Client: A loop glutamate borders a patch of hydrophobic residues on my target, the S1 motif domain of spinach small ribosomal subunit protein bS1c.

The target is: DVVVKGKIVGANKGGVVALVEGLRGFVPFSQISSKSSAEELLEKEIPLKFVEVDEEQSRLVMSNR

My starting nanobody is: EVQLVESGGGLVQAGGSLRLFCAASGFTVSTNHMAWLRQAPGKRREWVALIMTSGSTNYAKSVKDRFTISRDNAKNTVSLQMNSLKPEDTAIYFCAKLNPSRPVARLSWGQGTQVTVSS

Folding the sequences together gives this model.
Amino acid sequence: DVVVKGKIVGANKGGVVALVEGLRGFVPFSQISSKSSAEELLEKEIPLKFVEVDEEQSRLVMSNR
Amino acid sequence: EVQLVESGGGLVQAGGSLRLFCAASGFTVSTNHMAWLRQAPGKRREWVALIMTSGSTNYAKSVKDRFTISRDNAKNTVSLQMNSLKPEDTAIYFCAKLNPSRPVARLSWGQGTQVTVSS
């Protein structure tokens, strides 16, 4: 799988928001391999993969795993 | 108004190739992240390929090295070249635009074009 670098720019109850070349994708907490809190991840670049479409929310889902 | 119209689908034998086209209107393809999705019978819609505004591309593992997403800025279209087709590639294929919304971008897609790969 192709790994991209995403900058964490936000968080909500279900995960974090990552910015990849201007694309705001969603990373569920279940897809984050570190034990870092969302606050600790803010503004950091982490390796991510695109993994699926969330049809209910109409969004691309990414993973740090 | 934003419209995405897919075409180029059809019936093809396994091992064959097809090229899908997506005509976009109401926005400029080259300044938007664009994608192809697909939905097989009885399955959820899945991501297939992504082309970012920079031109960077990304593919689902199941299609990597067989499919190529590209765009034609002069015609305002997106294409998907599908090679070495397999029966599991049978699906409705949708062209999608990622809308720049907060907090997370949202996908919009067209009506789709059917691809059927016979064994």

Consultant: Every structure and binding effect here is computed rather than measured. Numbering runs sequentially along each chain, not by an antibody scheme, and replacements are always in the binder.

Client: Will the target be bound less tightly after L98I/P103G?

Consultant: Yes, less tightly, by prediction. In CDR3, L98 touches target L23 and L60, whereas isoleucine reaches only L23. Leucine's shape may bridge that hydrophobic pair better, though glycine could also loosen the loop.

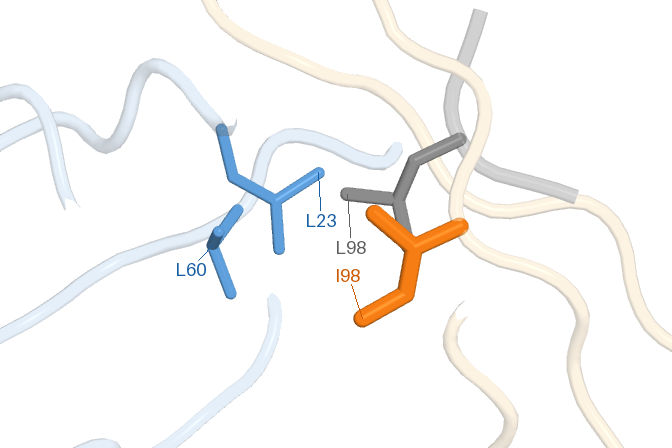
L98I, with the old side chain gray, the new one orange, and target L23 and L60 blue. Each close-up shows one of several predicted models, with close polar atoms joined by dashes; the description keeps to bonds found in a majority of the models.

Client: I'm worried M52N/S56K/L98Y/A105W might wreck binding. Should I be?

Consultant: Yes, binding is predicted to worsen greatly, and no reliable pose emerges. CDR2's M52 normally rests against target V20, E21, L23 and F50. Losing it or crowding CDR3 with aromatic rings could be responsible.

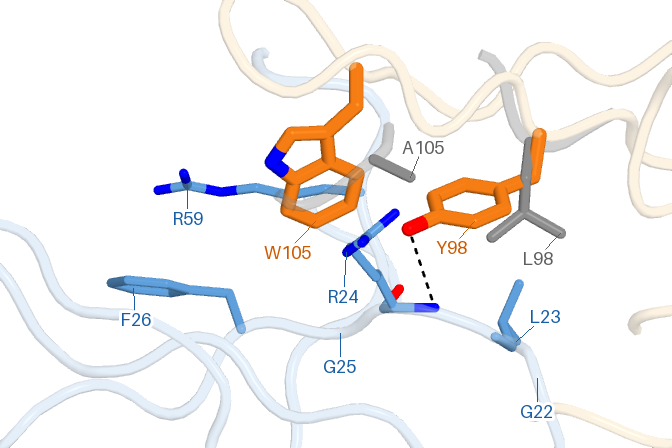
A105W and L98Y near target L23, R24 and F26, with the old binder overlaid.

Client: If the binder carried H33Q/P103R, would its binding get stronger?

Consultant: No, predicted binding stays about the same. In CDR1, glutamine preserves histidine's hydrogen bond to the target E21 backbone and its contact with L23. Binder position 103 only grazes the target either way. The starting design remains the current lead.

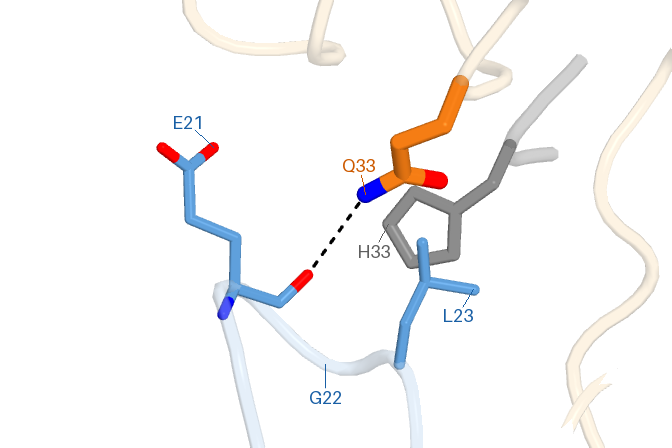
H33Q beside target E21, G22 and L23.

Client: Does M52K/T53K/V104Q bring stronger binding than the current lead?

Consultant: No, modelled binding weakens sharply, with no dependable placement. CDR3's V104 ordinarily lies against target V17, G25, F26 and R59. Two hydrophobic contact residues become charged or polar together, which plausibly costs packing in both loops.

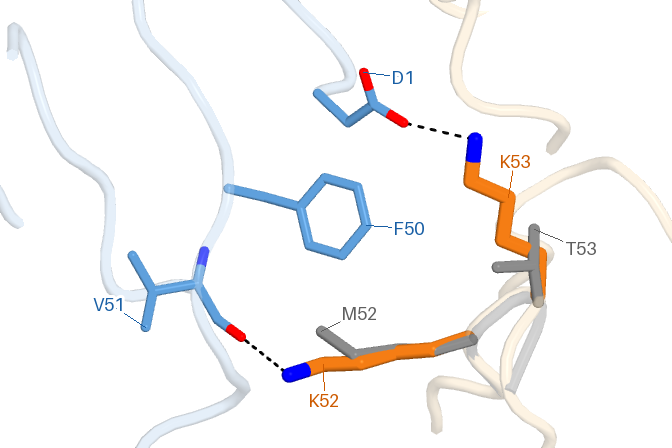
M52K and T53K near target D1, F50 and V51, with the old binder overlaid.

Client: Will the hold on the target loosen with H33Y/M52E/P103D/V104E?

Consultant: Yes, it is predicted to loosen greatly, leaving the pose uncertain. Carboxylates are costly to bury on hydrophobic surfaces, and binder E52 might repel target E21, but no single cause is isolated.

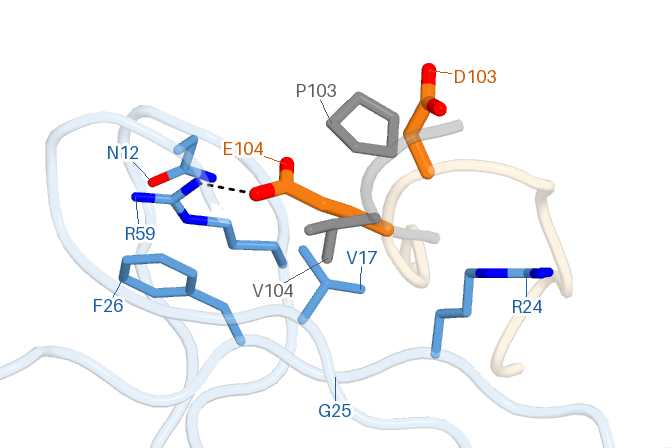
V104E and P103D near target V17, R24, F26 and R59.

Client: Should I worry that P103W/A105E/L107W harms binding?

Consultant: Yes, binding is predicted to worsen. W103 gains broad contact around target F26, but the pose shifts. Backbone hydrogen bonds from binder 105 to target R24 and binder 107 to target S58 disappear, suggesting that added bulk cannot make up for CDR3's backbone pairing.

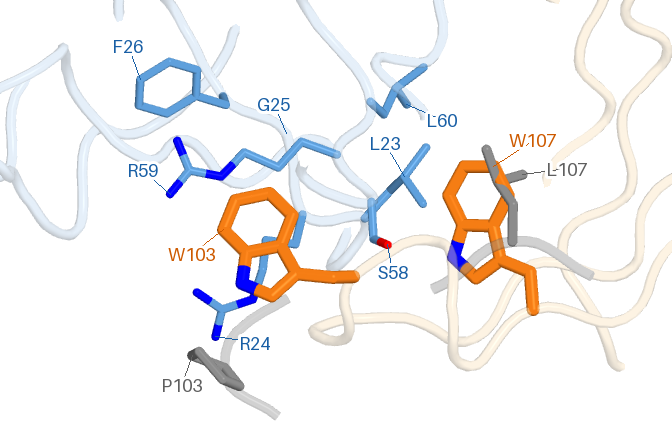
P103W and L107W near target F26, S58 and L60, with the old binder overlaid.

Client: With H33R/L98T/R102Q/P103N, would binding get stronger?

Consultant: No, it is expected to weaken greatly instead. Q102 removes a positive charge near target R24, and R33 still bonds to the target E21 backbone. However, T98 loses target L60, as isoleucine does. That may contribute, though the contacts hardly explain so large a drop.

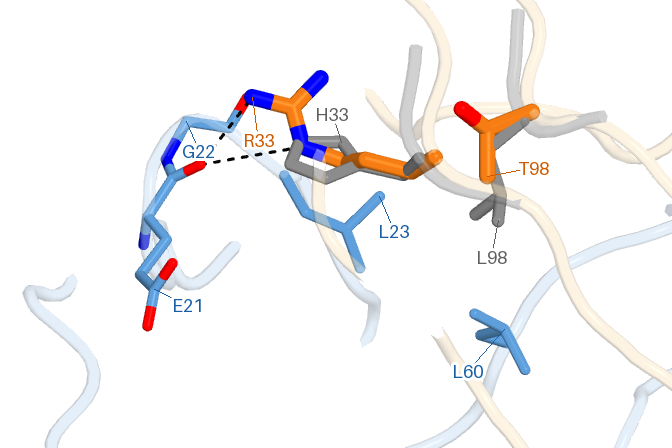
H33R and L98T with target E21, G22, L23 and L60.

Client: Does M52H/V104T bind more strongly than the current lead?

Consultant: Yes, stronger binding is predicted, and this candidate becomes the current lead. H52 keeps target E21 and F50 while giving up V20 and L23. T104, shaped much like valine, trades target R59 for R24. Modest polarity may suit these spots beside charged residues, but neither replacement can be credited alone.

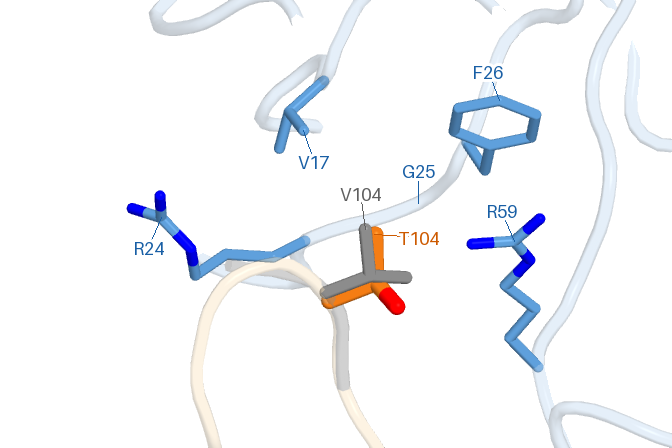
V104T among target V17, R24, G25, F26 and R59.

Client: Will the target be held less tightly after H33F/T104V/A105G?

Consultant: Yes, far less tightly in the prediction, which finds no trustworthy pose. Phenylalanine cannot make H33's hydrogen bond to the target E21 backbone, and glycine may unsettle the stretch paired with target R24. Valine at 104 is less suspect, since the starting design accommodates it.

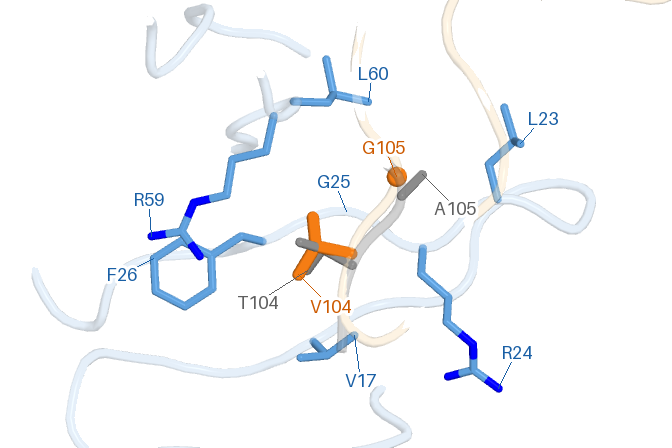
T104V and A105G near target V17, R24 and F26.

Client: I'm uneasy about H52Y/N58H/T104V/A105S. Could it spoil binding?

Consultant: Yes, computed binding worsens. S105 adds a hydrogen bond to the target R24 backbone, and Y52 meets target V20, E21 and L23. But binder positions 52 and 58 both leave target F50, and L107 loses target V53. Those hydrophobic losses may outweigh the gains.

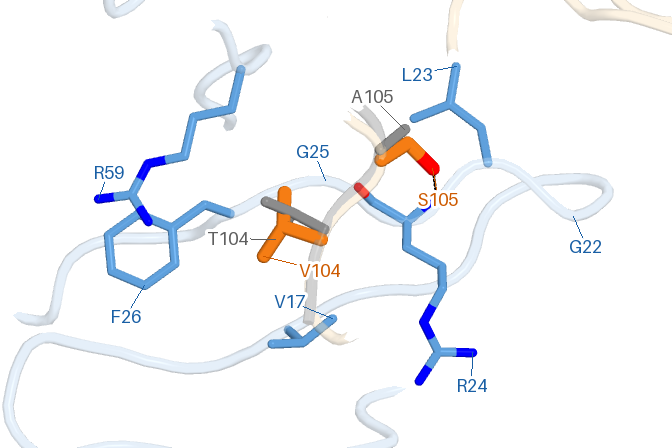
T104V and A105S near target R24, F26 and R59.

Client: If the binder carried P103G/L107I, would it bind more strongly?

Consultant: No, predicted binding stays about level, so the current lead stands. I107 loses target L60 but retains V53 and the backbone bond to S58. G103 gains a backbone hydrogen bond to target R24, while CDR2 contacts move from target F50 toward V2 and V4. These changes may cancel.

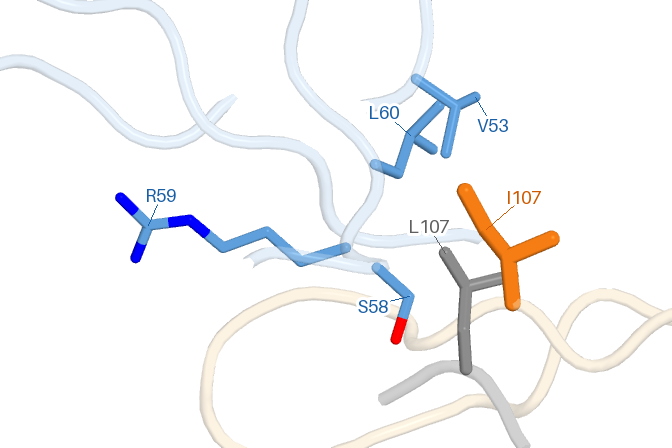
L107I with target V53, S58, R59 and L60.

Client: Does H33F/N58H/L107T bring about stronger binding?

Consultant: No, modelled binding weakens greatly, and the binder sits differently. F33 lands on target F50, E52 and V53, while T107 makes only glancing contact. Removing a hydrogen-bonding side chain at 33 and a hydrophobic one at 107 probably undermines the original arrangement.

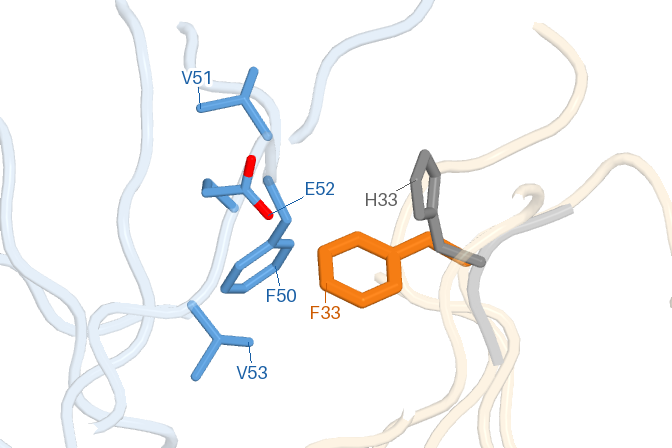
H33F near target F50, E52 and V53, with the old binder overlaid.

Client: Will the target be bound less tightly after H52Y/S56N/A105S/R106T?

Consultant: No, slightly more tightly, by prediction, making this the current lead. Y52 exchanges target F50 for V20 and L23, and N56 adds packing to that position's hydrogen bond with target E21. The S105 hydroxyl bonds to the target R24 backbone, while T106 only brushes the surface. H52Y and A105S also occur in an earlier losing candidate, so their value may depend on the accompanying replacements.

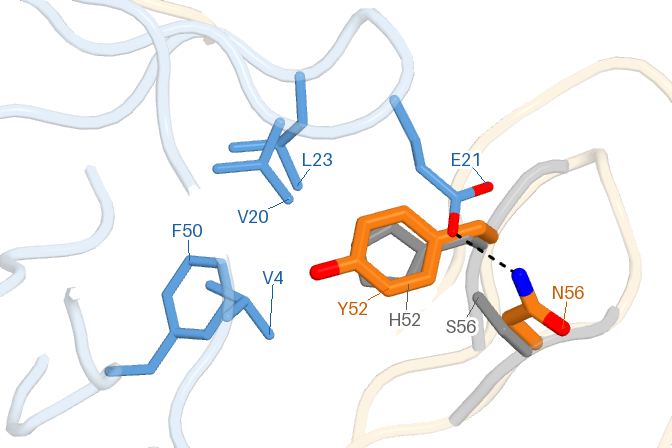
H52Y and S56N near target V20, E21, L23 and F50.

Client: I'm worried P103T/T104V/L107V might undo that. Should I be?

Consultant: No, it is expected to enhance binding slightly, and it becomes the current lead. The smaller V107 keeps target V53, L60 and the backbone bond to S58. V104 rests on target F26 and R59, and T103 stays peripheral. Framework W47 gains a hydrogen bond to the target V51 backbone, so a small resettling may be what helps.

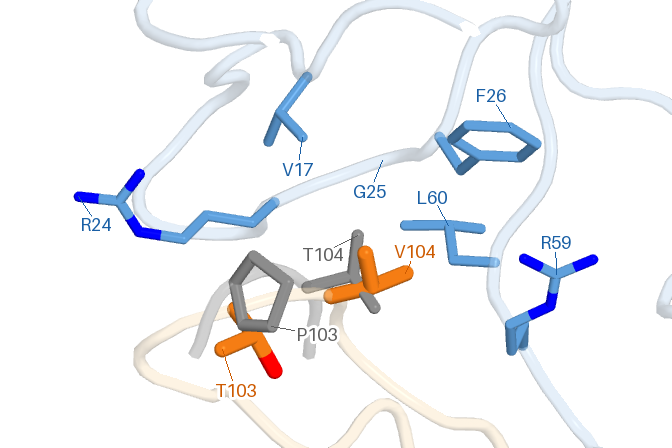
T104V and P103T near target V17, R24, F26 and R59.

Client: Would H33Y/Y52F/T106R make binding stronger?

Consultant: No, it is predicted to be much weaker. Y33 keeps histidine's contacts, F52 adds target V20 and F50, and R106 bonds to the target Q57 backbone. Binder W47 loses its hold on target V51 and V53, but the local contacts do not explain the size of the decline.

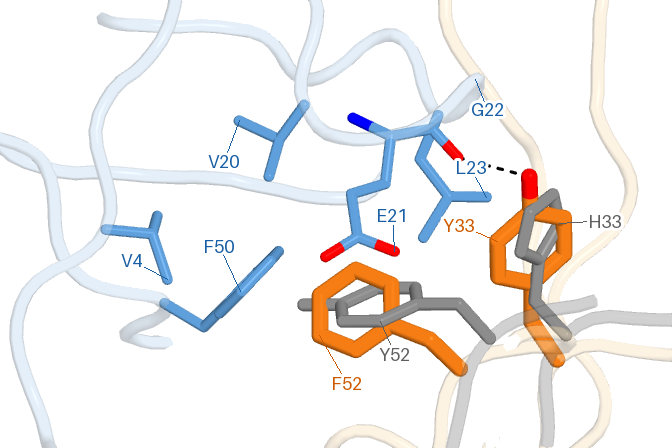
Y52F and H33Y near target V20, E21, L23 and F50.

Client: Does L98I/T106R/V107L give stronger binding than the current lead?

Consultant: No, computed binding weakens greatly. I98 again misses target L60, and L107 trades target V53 for R59. R106 hydrogen-bonds to target Q57 but brings its positive charge close to R59. Poorer packing and repulsion may both contribute, although earlier leads tolerate R106 and L107.

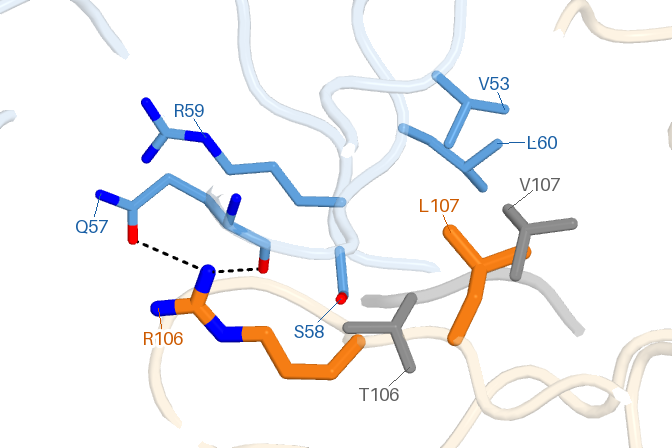
V107L and T106R with target V53, Q57, R59 and L60.

Client: Will H33E/N99V/V104D/S105F leave the target less tightly bound?

Consultant: Yes, far less tightly in the prediction, with no convincing pose. E33 would put an acid near target E21, and D104 another against target F26. Phenylalanine may also overfill the space S105 occupies among target L23, R24 and L60. All these are inferences from the current lead.

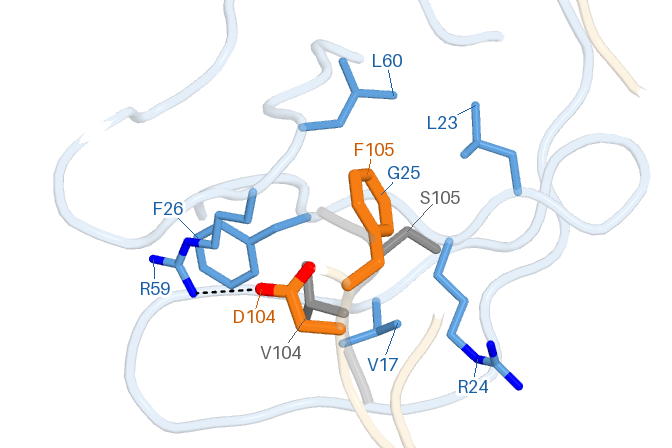
S105F and V104D near target L23, R24, F26 and L60.

Client: Should I fear for binding with Y52K/S54H/Y59F/S105Y?

Consultant: Yes, it is predicted to worsen greatly, and the binder cannot be placed reliably. The candidate removes Y52, which lies against target E21 and L23, and S54, which hydrogen-bonds to that glutamate. It also puts another large ring at 105, where crowding seems likely.

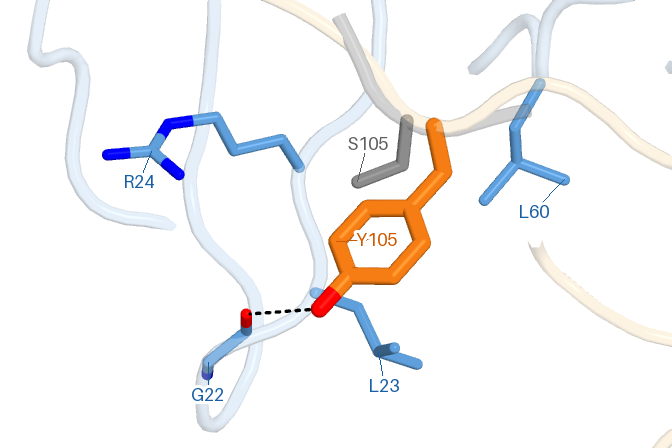
S105Y near target G22, L23, R24 and L60.

Client: Which design comes out best overall?

Consultant: The one carrying M52Y/S56N/P103T/A105S/R106T/L107V, with position 104 back at valine. It is predicted to bind far better than the start, and its interface is modelled with confidence.

Its sequence is: EVQLVESGGGLVQAGGSLRLFCAASGFTVSTNHMAWLRQAPGKRREWVALIYTSGNTNYAKSVKDRFTISRDNAKNTVSLQMNSLKPEDTAIYFCAKLNPSRTVSTVSWGQGTQVTVSS

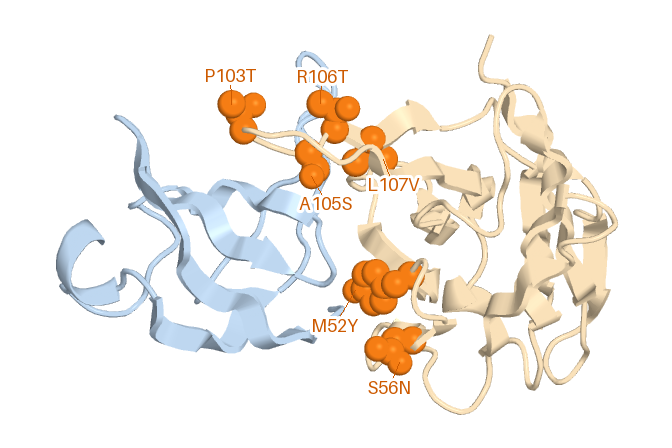
The final complex, with the target pale blue, the binder pale orange and side chains differing from the start as orange spheres.

Client: So what does this target want from a binder?

Consultant: The predictions favor compact CDR3 side chains, with binder 105 and 107 pairing backbone to backbone with target R24 and S58. Position 105 suits serine or alanine, 104 valine or threonine against target F26, and 107 an aliphatic residue near target V53 and L60. Binder L98 bridges target L23 and L60, and every candidate replacing it fares worse.

Around target E21, they favor hydrogen-bond donors: histidine or glutamine at binder 33 for its backbone, with S54 and N56 alongside and tyrosine or histidine packing at 52. Binder W47 and L50 cover target F50, while binder R44 forms a salt bridge with target E52.

They disfavor aromatic residues at 105, acids at 104, lysine or glutamate at 52, and phenylalanine or tyrosine at 33, as well as returning arginine to 106 in the final design. Every candidate combines replacements, so these preferences are inferred from patterns, and extra contacts alone do not ensure stronger predicted binding.